The target is a single-stranded DNA-binding protein from Clostridia: MLNKSILMGRLTADAETKTFDEKKRVSKFTLAVDRDYIDKEGNRDTDFIQIVAWNLPEKFIAKYLKKGELVAAEGRLQTRKYEKEEIHYVTELYADSVHPTNFKKNE

The starting binder is a nanobody, numbered here sequentially along its chain: QVQLQESGGGLVQAGGSLRLSCAASGQILNIDIMGWFRQAPGKEREFVALIILAIDKAYYADSVQGRFTISRDNAETTVYLQMNSLKPEDTAVYYCAADTLEELPSEDEIDYWGQGTQVTVSS

A model of the two together, with the target as the first chain:
Amino acid sequence: MLNKSILMGRLTADAETKTFDEKKRVSKFTLAVDRDYIDKEGNRDTDFIQIVAWNLPEKFIAKYLKKGELVAAEGRLQTRKYEKEEIHYVTELYADSVHPTNFKKNE
Amino acid sequence: QVQLQESGGGLVQAGGSLRLSCAASGQILNIDIMGWFRQAPGKEREFVALIILAIDKAYYADSVQGRFTISRDNAETTVYLQMNSLKPEDTAVYYCAADTLEELPSEDEIDYWGQGTQVTVSS
Repeated sequence: MLNKSILMGRLTADAETKTFDEKKRVSKFTLAVDRDYIDKEGNRDTDFIQIVAWNLPEKFIAKYLKKGELVAAEGRLQTRKYEKEEIHYVTELYADSVHPTNFKKNE
Repeated sequence: QVQLQESGGGLVQAGGSLRLSCAASGQILNIDIMGWFRQAPGKEREFVALIILAIDKAYYADSVQGRFTISRDNAETTVYLQMNSLKPEDTAVYYCAADTLEELPSEDEIDYWGQGTQVTVSS
């Protein structure tokens, strides 16, 4: 069935990465996505979306997946359960791609 | 706690096939990935294959791509490694692995390991 999400936001912290071999790794990070409106008090609410991205290049992670960086992510939403005293549900974006919005010069 | 039980290892001729199984028990709800690593005598343990349980996505080491297939039984938390076109260099102890991916430390330590099952490929 159709399941596609595209969003843009800022990393709330540096991405955390676990490596299984030179080409296989997983990175997890949260994007802060501001809502489109400002309420009567002048506040803008933010959605915090958890992102899971497999096999991003190490140089890309080091360059673009730092706290405060603005990126776009696209992929599928997936729910999973975990148990910590009781059953919890979490929804994560499993990214097919992650795009920087501010390309950095070669370093 | 999660416990992993491997089975299916053995002796096979080059070009042959084996199917490994790994059954997980305990607090299996929290497992995000399951997979296989192997260690030949005198060598470091190396990645073979993994499967992301939530999306049934599999990844393979280059050395086994196209010859090995990881799969799972949805009714039980059991993963399989179908090993085809086996070569003498595939000889190793094969370890089942499981990880919750809740902590992504700099050490890249796997949360749970099985006891290992020997695969020997004779020429």

The site lay mostly on the target's strands, where the aromatic residues F20, W54, Y82 and Y94 sat among charged ones such as K18, K24, K28 and R80. The nanobody met it with all three CDR loops and part of its framework. Every structure and binding effect described here was computed, not measured.

The first round modeled I52M in CDR2, and the predicted complex was strongly destabilized. The original isoleucine had rested against the target's W54. Methionine is also hydrophobic, but longer and more flexible. No reliable binding pose emerged, so the cause stayed unclear.

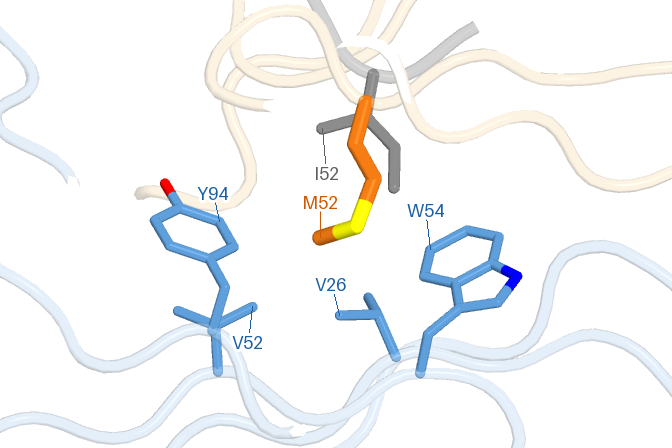
I52M near the target's W54 and Y94, with the old side chain in gray, the new one in orange and target residues in blue. The close-ups each come from a single predicted structure, whose polar contacts are dashed; the discussion ignores those that don't recur across predictions.

After D108E in CDR3, the complex was predicted to hold much as before. Aspartate had packed against the target's K18 and T19 and hydrogen-bonded to the T19 backbone, whereas the longer glutamate only grazed K18. That hydrogen bond was apparently dispensable.

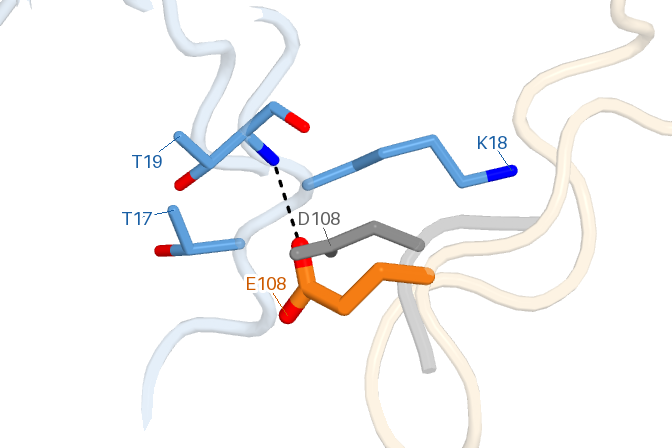
D108E beside the target's T17, K18 and T19.

With I55W/L104T, the binder was expected to grip far worse. In CDR2, I55 had lain on the target's Q78 and Y94, while L104 in CDR3 had covered E16, K18 and K28. One swap added bulk and the other removed hydrophobic surface, but without a trustworthy pose neither could be singled out.

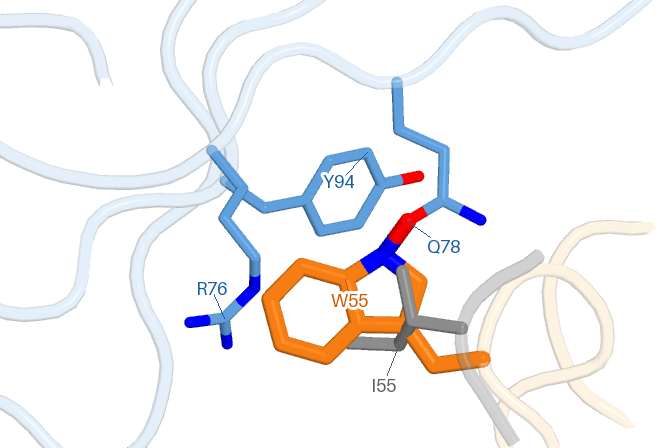
I55W near the target's R76, Q78 and Y94.

The L29H variant, set against the current lead (still the starting design), was a weaker binder in the prediction. This CDR1 leucine had nestled among the target's K81, Y82, E83 and I87, and histidine kept only K81. The binder's E102 picked up Y82, but the polar ring seemed a poor substitute for leucine here.

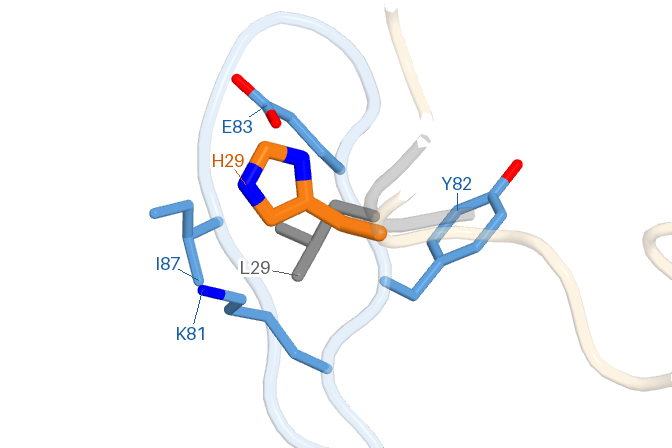
L29H with the target's K81, Y82, E83 and I87.

When I52V/L101Y was modeled, the complex was greatly destabilized. Valine still touched the target's W54. In CDR3, L101 had packed on V26 and K28 and hydrogen-bonded to K28 through its backbone, but tyrosine retained only the K28 packing. Other contacts went too, including the salt bridge from the binder's D32 to K28. The larger ring may have displaced the loop, though the valine could share the blame.

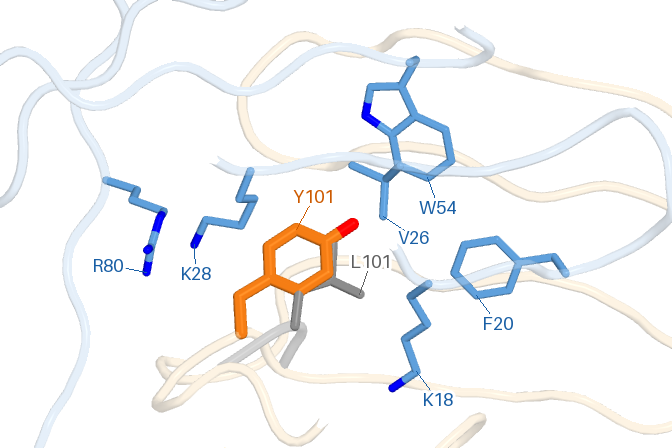
L101Y near the target's V26, K28 and R80.

Owing to L50I in CDR2, the predicted complex weakened. Both isomers packed against the target's F20 and W54, so the contacts offered no explanation. Isoleucine branches closer to the backbone and may have fitted those rings less comfortably.

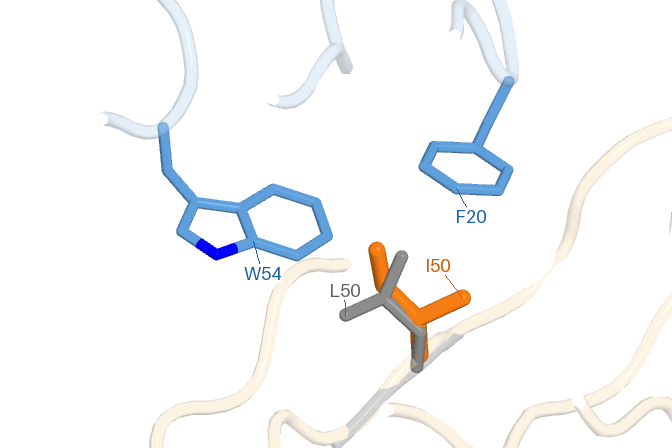
L50I beside the target's F20 and W54.

With I55H/E103Y, the computed grip was worse. Histidine barely reached the target's Q78 and Y94, where isoleucine had packed, while position 103 in CDR3 merely brushed K18 before and after. Lost packing at 55 was the likelier cause, although the swaps were not tested separately.

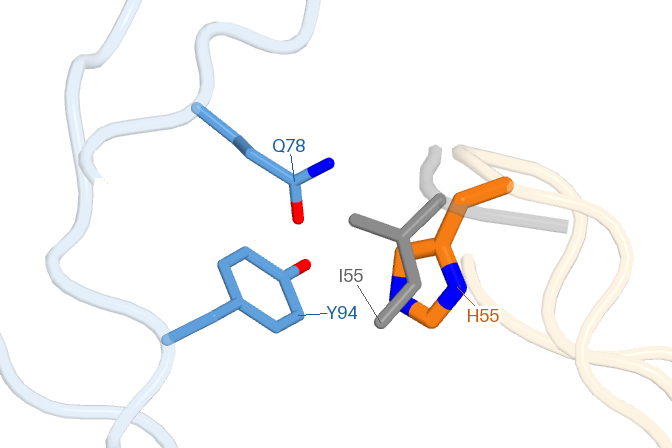
I55H beside the target's Q78 and Y94.

The A54F variant, altered in CDR2, was predicted to bind more weakly than the current lead. Alanine had hardly touched the target's Q78 and Y94, and phenylalanine reached R80 and Y94. The binder's E102 gained a salt bridge to R80, but N30 left Y82, D32 lost its bridge to K28 and L104 slipped off K18. The large ring may have made room at the expense of other contacts.

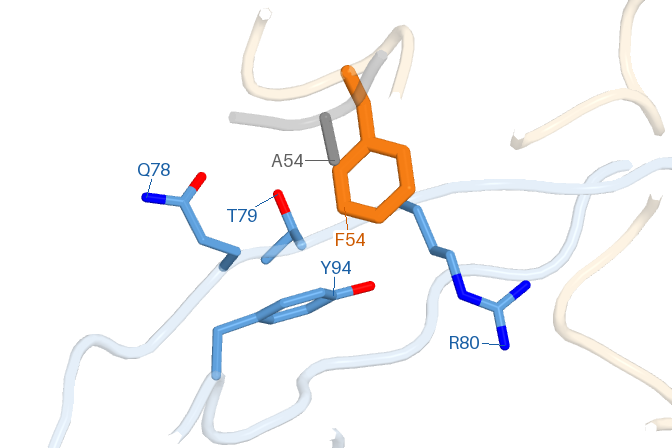
A54F with the target's Q78, R80 and Y94.

When Y59K in CDR2 was modeled, the complex was sharply destabilized. Lysine touched the target's K24 and W54, just as tyrosine had. The likely problem was chemical: a broad aromatic face had given way to a positive charge beside another lysine.

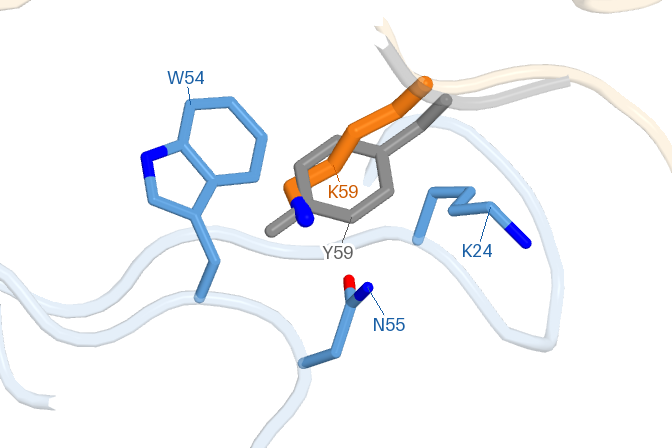
Y59K near the target's K24, W54 and N55.

Following A54L, predicted stability stayed about the same. Leucine, like phenylalanine, reached the target's R80 and Y94, this time without disturbing other contacts. Touching those residues was evidently not enough to help.

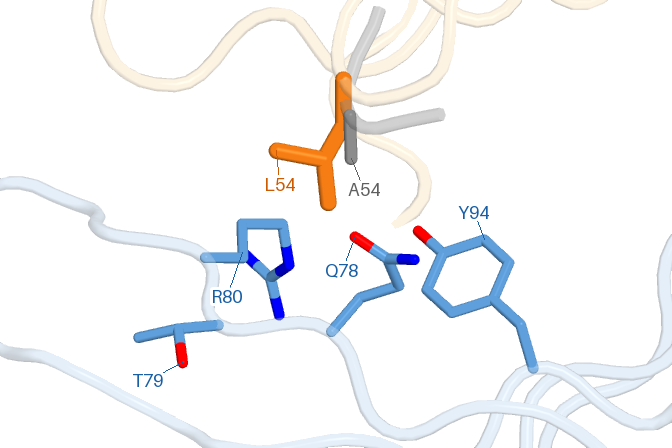
A54L with the target's Q78, R80 and Y94.

With L29F/L50R, the binder was expected to hold the target far less well. The swaps enlarged the CDR1 leucine beside the target's Y82 and I87, and put a charge in place of the CDR2 leucine on F20 and W54. Either could have done harm, and no dependable pose was found to settle it.

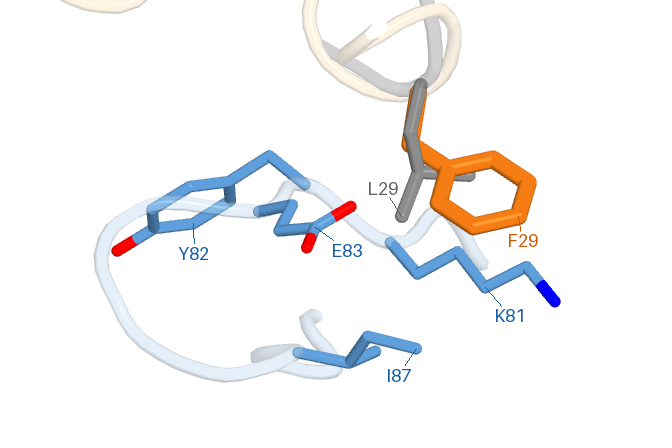
L29F with the target's K81, Y82, E83 and I87.

The I52D variant was a stronger predicted binder than the current lead, and took its place. Isoleucine had simply packed on the target's W54. Aspartate packed on both W54 and Y94 and hydrogen-bonded to each. Tryptophan's ring NH and tyrosine's hydroxyl are good donors, which probably explains why a short acceptor succeeded where methionine had not. Elsewhere, the binder's E102 gained a salt bridge to R80, while D32 lost its bridge to K28 and N30 came off Y82.

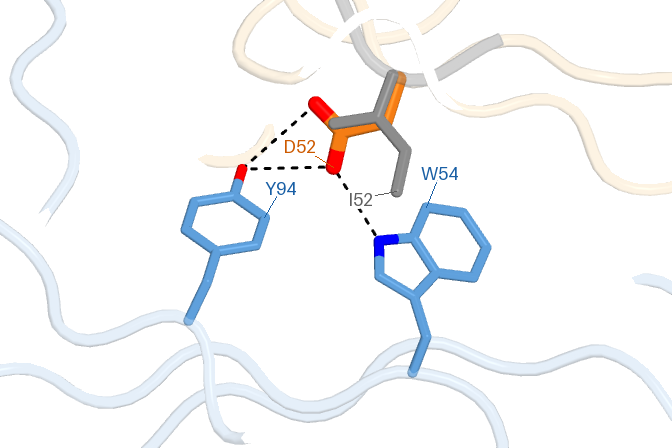
I52D beside the target's W54 and Y94.

When A54N was modeled on this new lead, the complex was essentially unaffected. Asparagine kept the backbone hydrogen bond that alanine now made to the target's Q78, packed on R80 and hydrogen-bonded to Y94. However, the binder's D32 lost its salt bridge to R80 and L104 left E16, so gains and losses may have canceled.

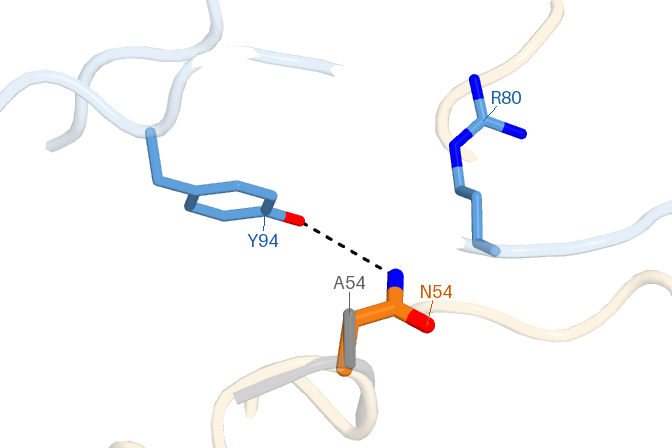
A54N beside the target's R80 and Y94.

Owing to L104M in CDR3, the complex was predicted to weaken. Methionine kept leucine's contacts with the target's E16, K18 and K28 and added T17. The contacts did not account for the decline, though a more flexible chain can cost more to hold in place.

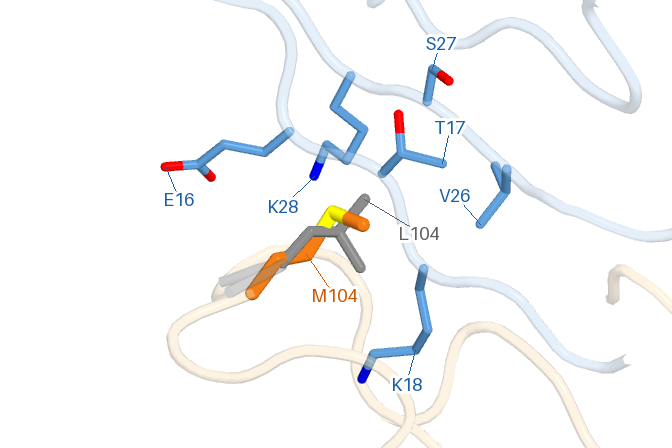
L104M among the target's E16, T17, K18 and K28.

With A54V, the modeled grip improved, and the swap joined I52D in the current lead. Valine packed on the target's R80 and Y94, while the backbone hydrogen bond to Q78 disappeared, as did the packing of the binder's D32 on R80. Phenylalanine, leucine and asparagine had reached the same pair without benefit, so a compact hydrophobic shape perhaps fitted best. The first two, however, had been tried before D52 was present.

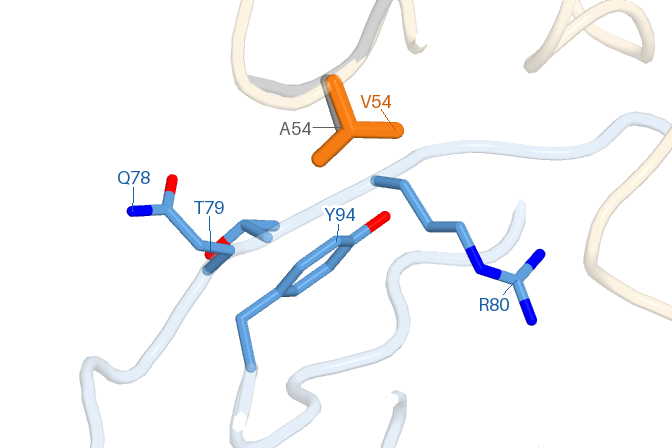
A54V with the target's Q78, R80 and Y94.

The D99V/D108Y variant, set against that lead, was a stronger binder by prediction, and both CDR3 swaps were carried forward. Position 99 traded a salt bridge with the target's K18 for packing on F20. Tyrosine at 108 stayed on T19 but gave up K18 and the hydrogen bond to the T19 backbone. The binder's framework F37 also reached F20, N30 returned to Y82 and the S106 backbone bonded to K18, while D32 lost its bridge to R80 and L50 left W54. Better burial of F20 plausibly outweighed the losses, but neither swap was isolated.

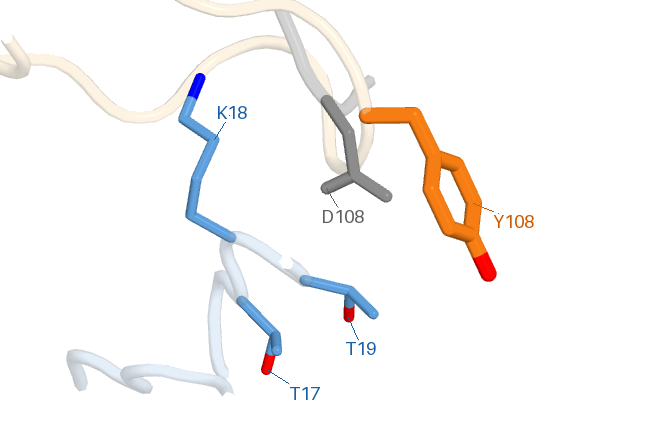
D108Y beside the target's T17, K18 and T19.

When D32Y/I110V was modeled, the complex was destabilized. In CDR1, D32 by now only skimmed the target's R80 and K81, and tyrosine did little more at V26, K28 and Y94. In CDR3, shortening I110 ended its steady contact with F20. The binder's L101 also lost V26 and its backbone bond to K28. Uncovering F20 may have hurt, but so may the new ring.

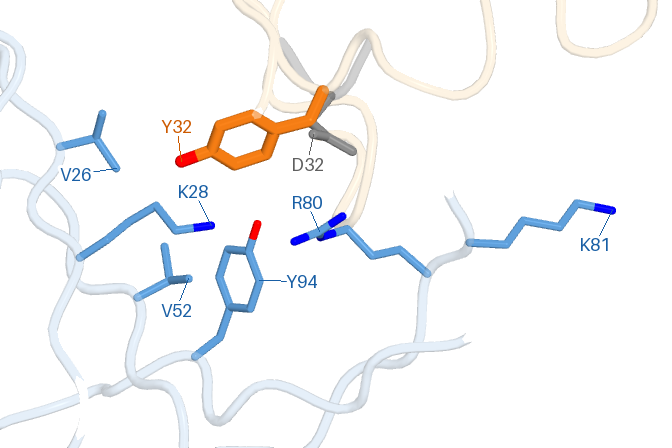
D32Y near the target's V26, K28, R80 and Y94.

Owing to I110W, the computed complex weakened. Tryptophan lay on the target's F20 as isoleucine had, but the binder's F37 lost its hold on that ring and E102 lost a backbone bond to K28. Despite some new packing elsewhere, the extra bulk probably crowded the group around F20.

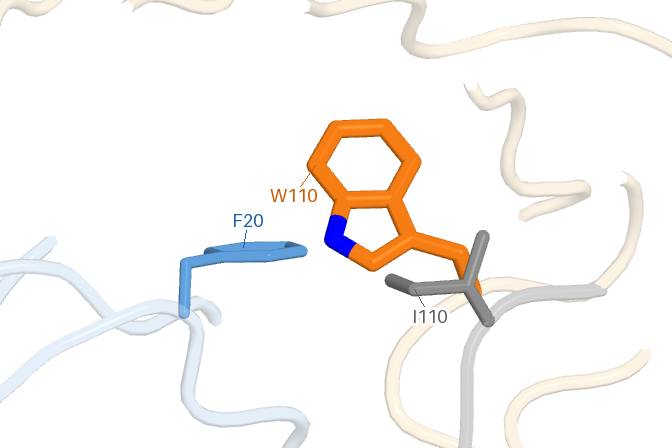
I110W beside the target's F20.

With V54T/P105W, the binder was predicted to grip about the same. Threonine kept the target's Y94 and exchanged R80 for Q78. In CDR3, proline had made no lasting contact, whereas tryptophan spread over E16, T17, K18, V26, S27 and K28 and made a backbone hydrogen bond to E16. Meanwhile the binder's F37 and V99 both left F20, which may have offset the new surface. The lead stayed as it was.

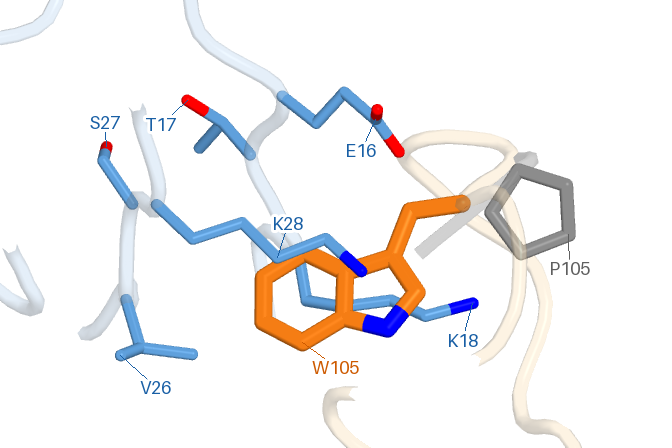
P105W among the target's E16, K18, V26 and K28.

The best design overall carried I52D/A54V/D99V/D108Y. It had a confidently modeled interface and was predicted to bind far better than the start: QVQLQESGGGLVQAGGSLRLSCAASGQILNIDIMGWFRQAPGKEREFVALIDLVIDKAYYADSVQGRFTISRDNAETTVYLQMNSLKPEDTAVYYCAAVTLEELPSEYEIDYWGQGTQVTVSS

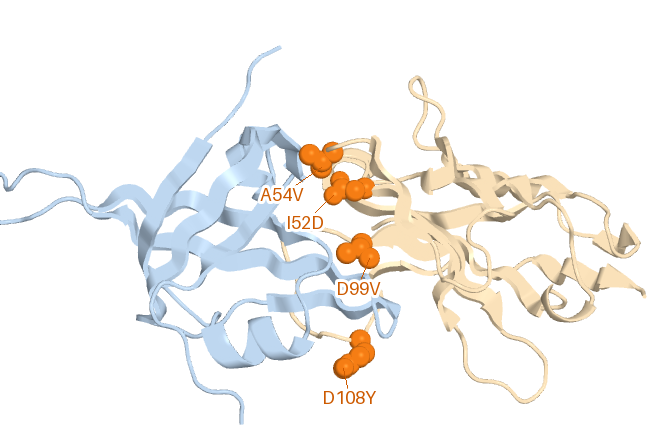
The final complex, with the target in pale blue, the binder in pale orange and the side chains that differ from the start as orange spheres.

For this target, the predictions favored a snug hydrophobic cover over F20, supplied by the binder's F37, F47, L50, V99 and I110. At the target's W54 and Y94, they favored a short hydrogen-bond acceptor at binder position 52, flanked by compact hydrophobic residues, V54 and I55. An aromatic residue at 59 suited the target's K24 and W54, and leucines at 29, 101 and 104 suited the patches around I87, V26 and K18. Binder acids at 62, 102 and 111 paired with K23, R80 and K18, although individual salt bridges could be lost in a design that improved.

The predictions argued against a positive charge at 59, histidine at 29, methionine at 52 or 104, isoleucine at 50 and large rings at 54 or 110. Extra contacts alone were a poor guide, since side chains that reached more of the target often left predicted binding unchanged or weaker.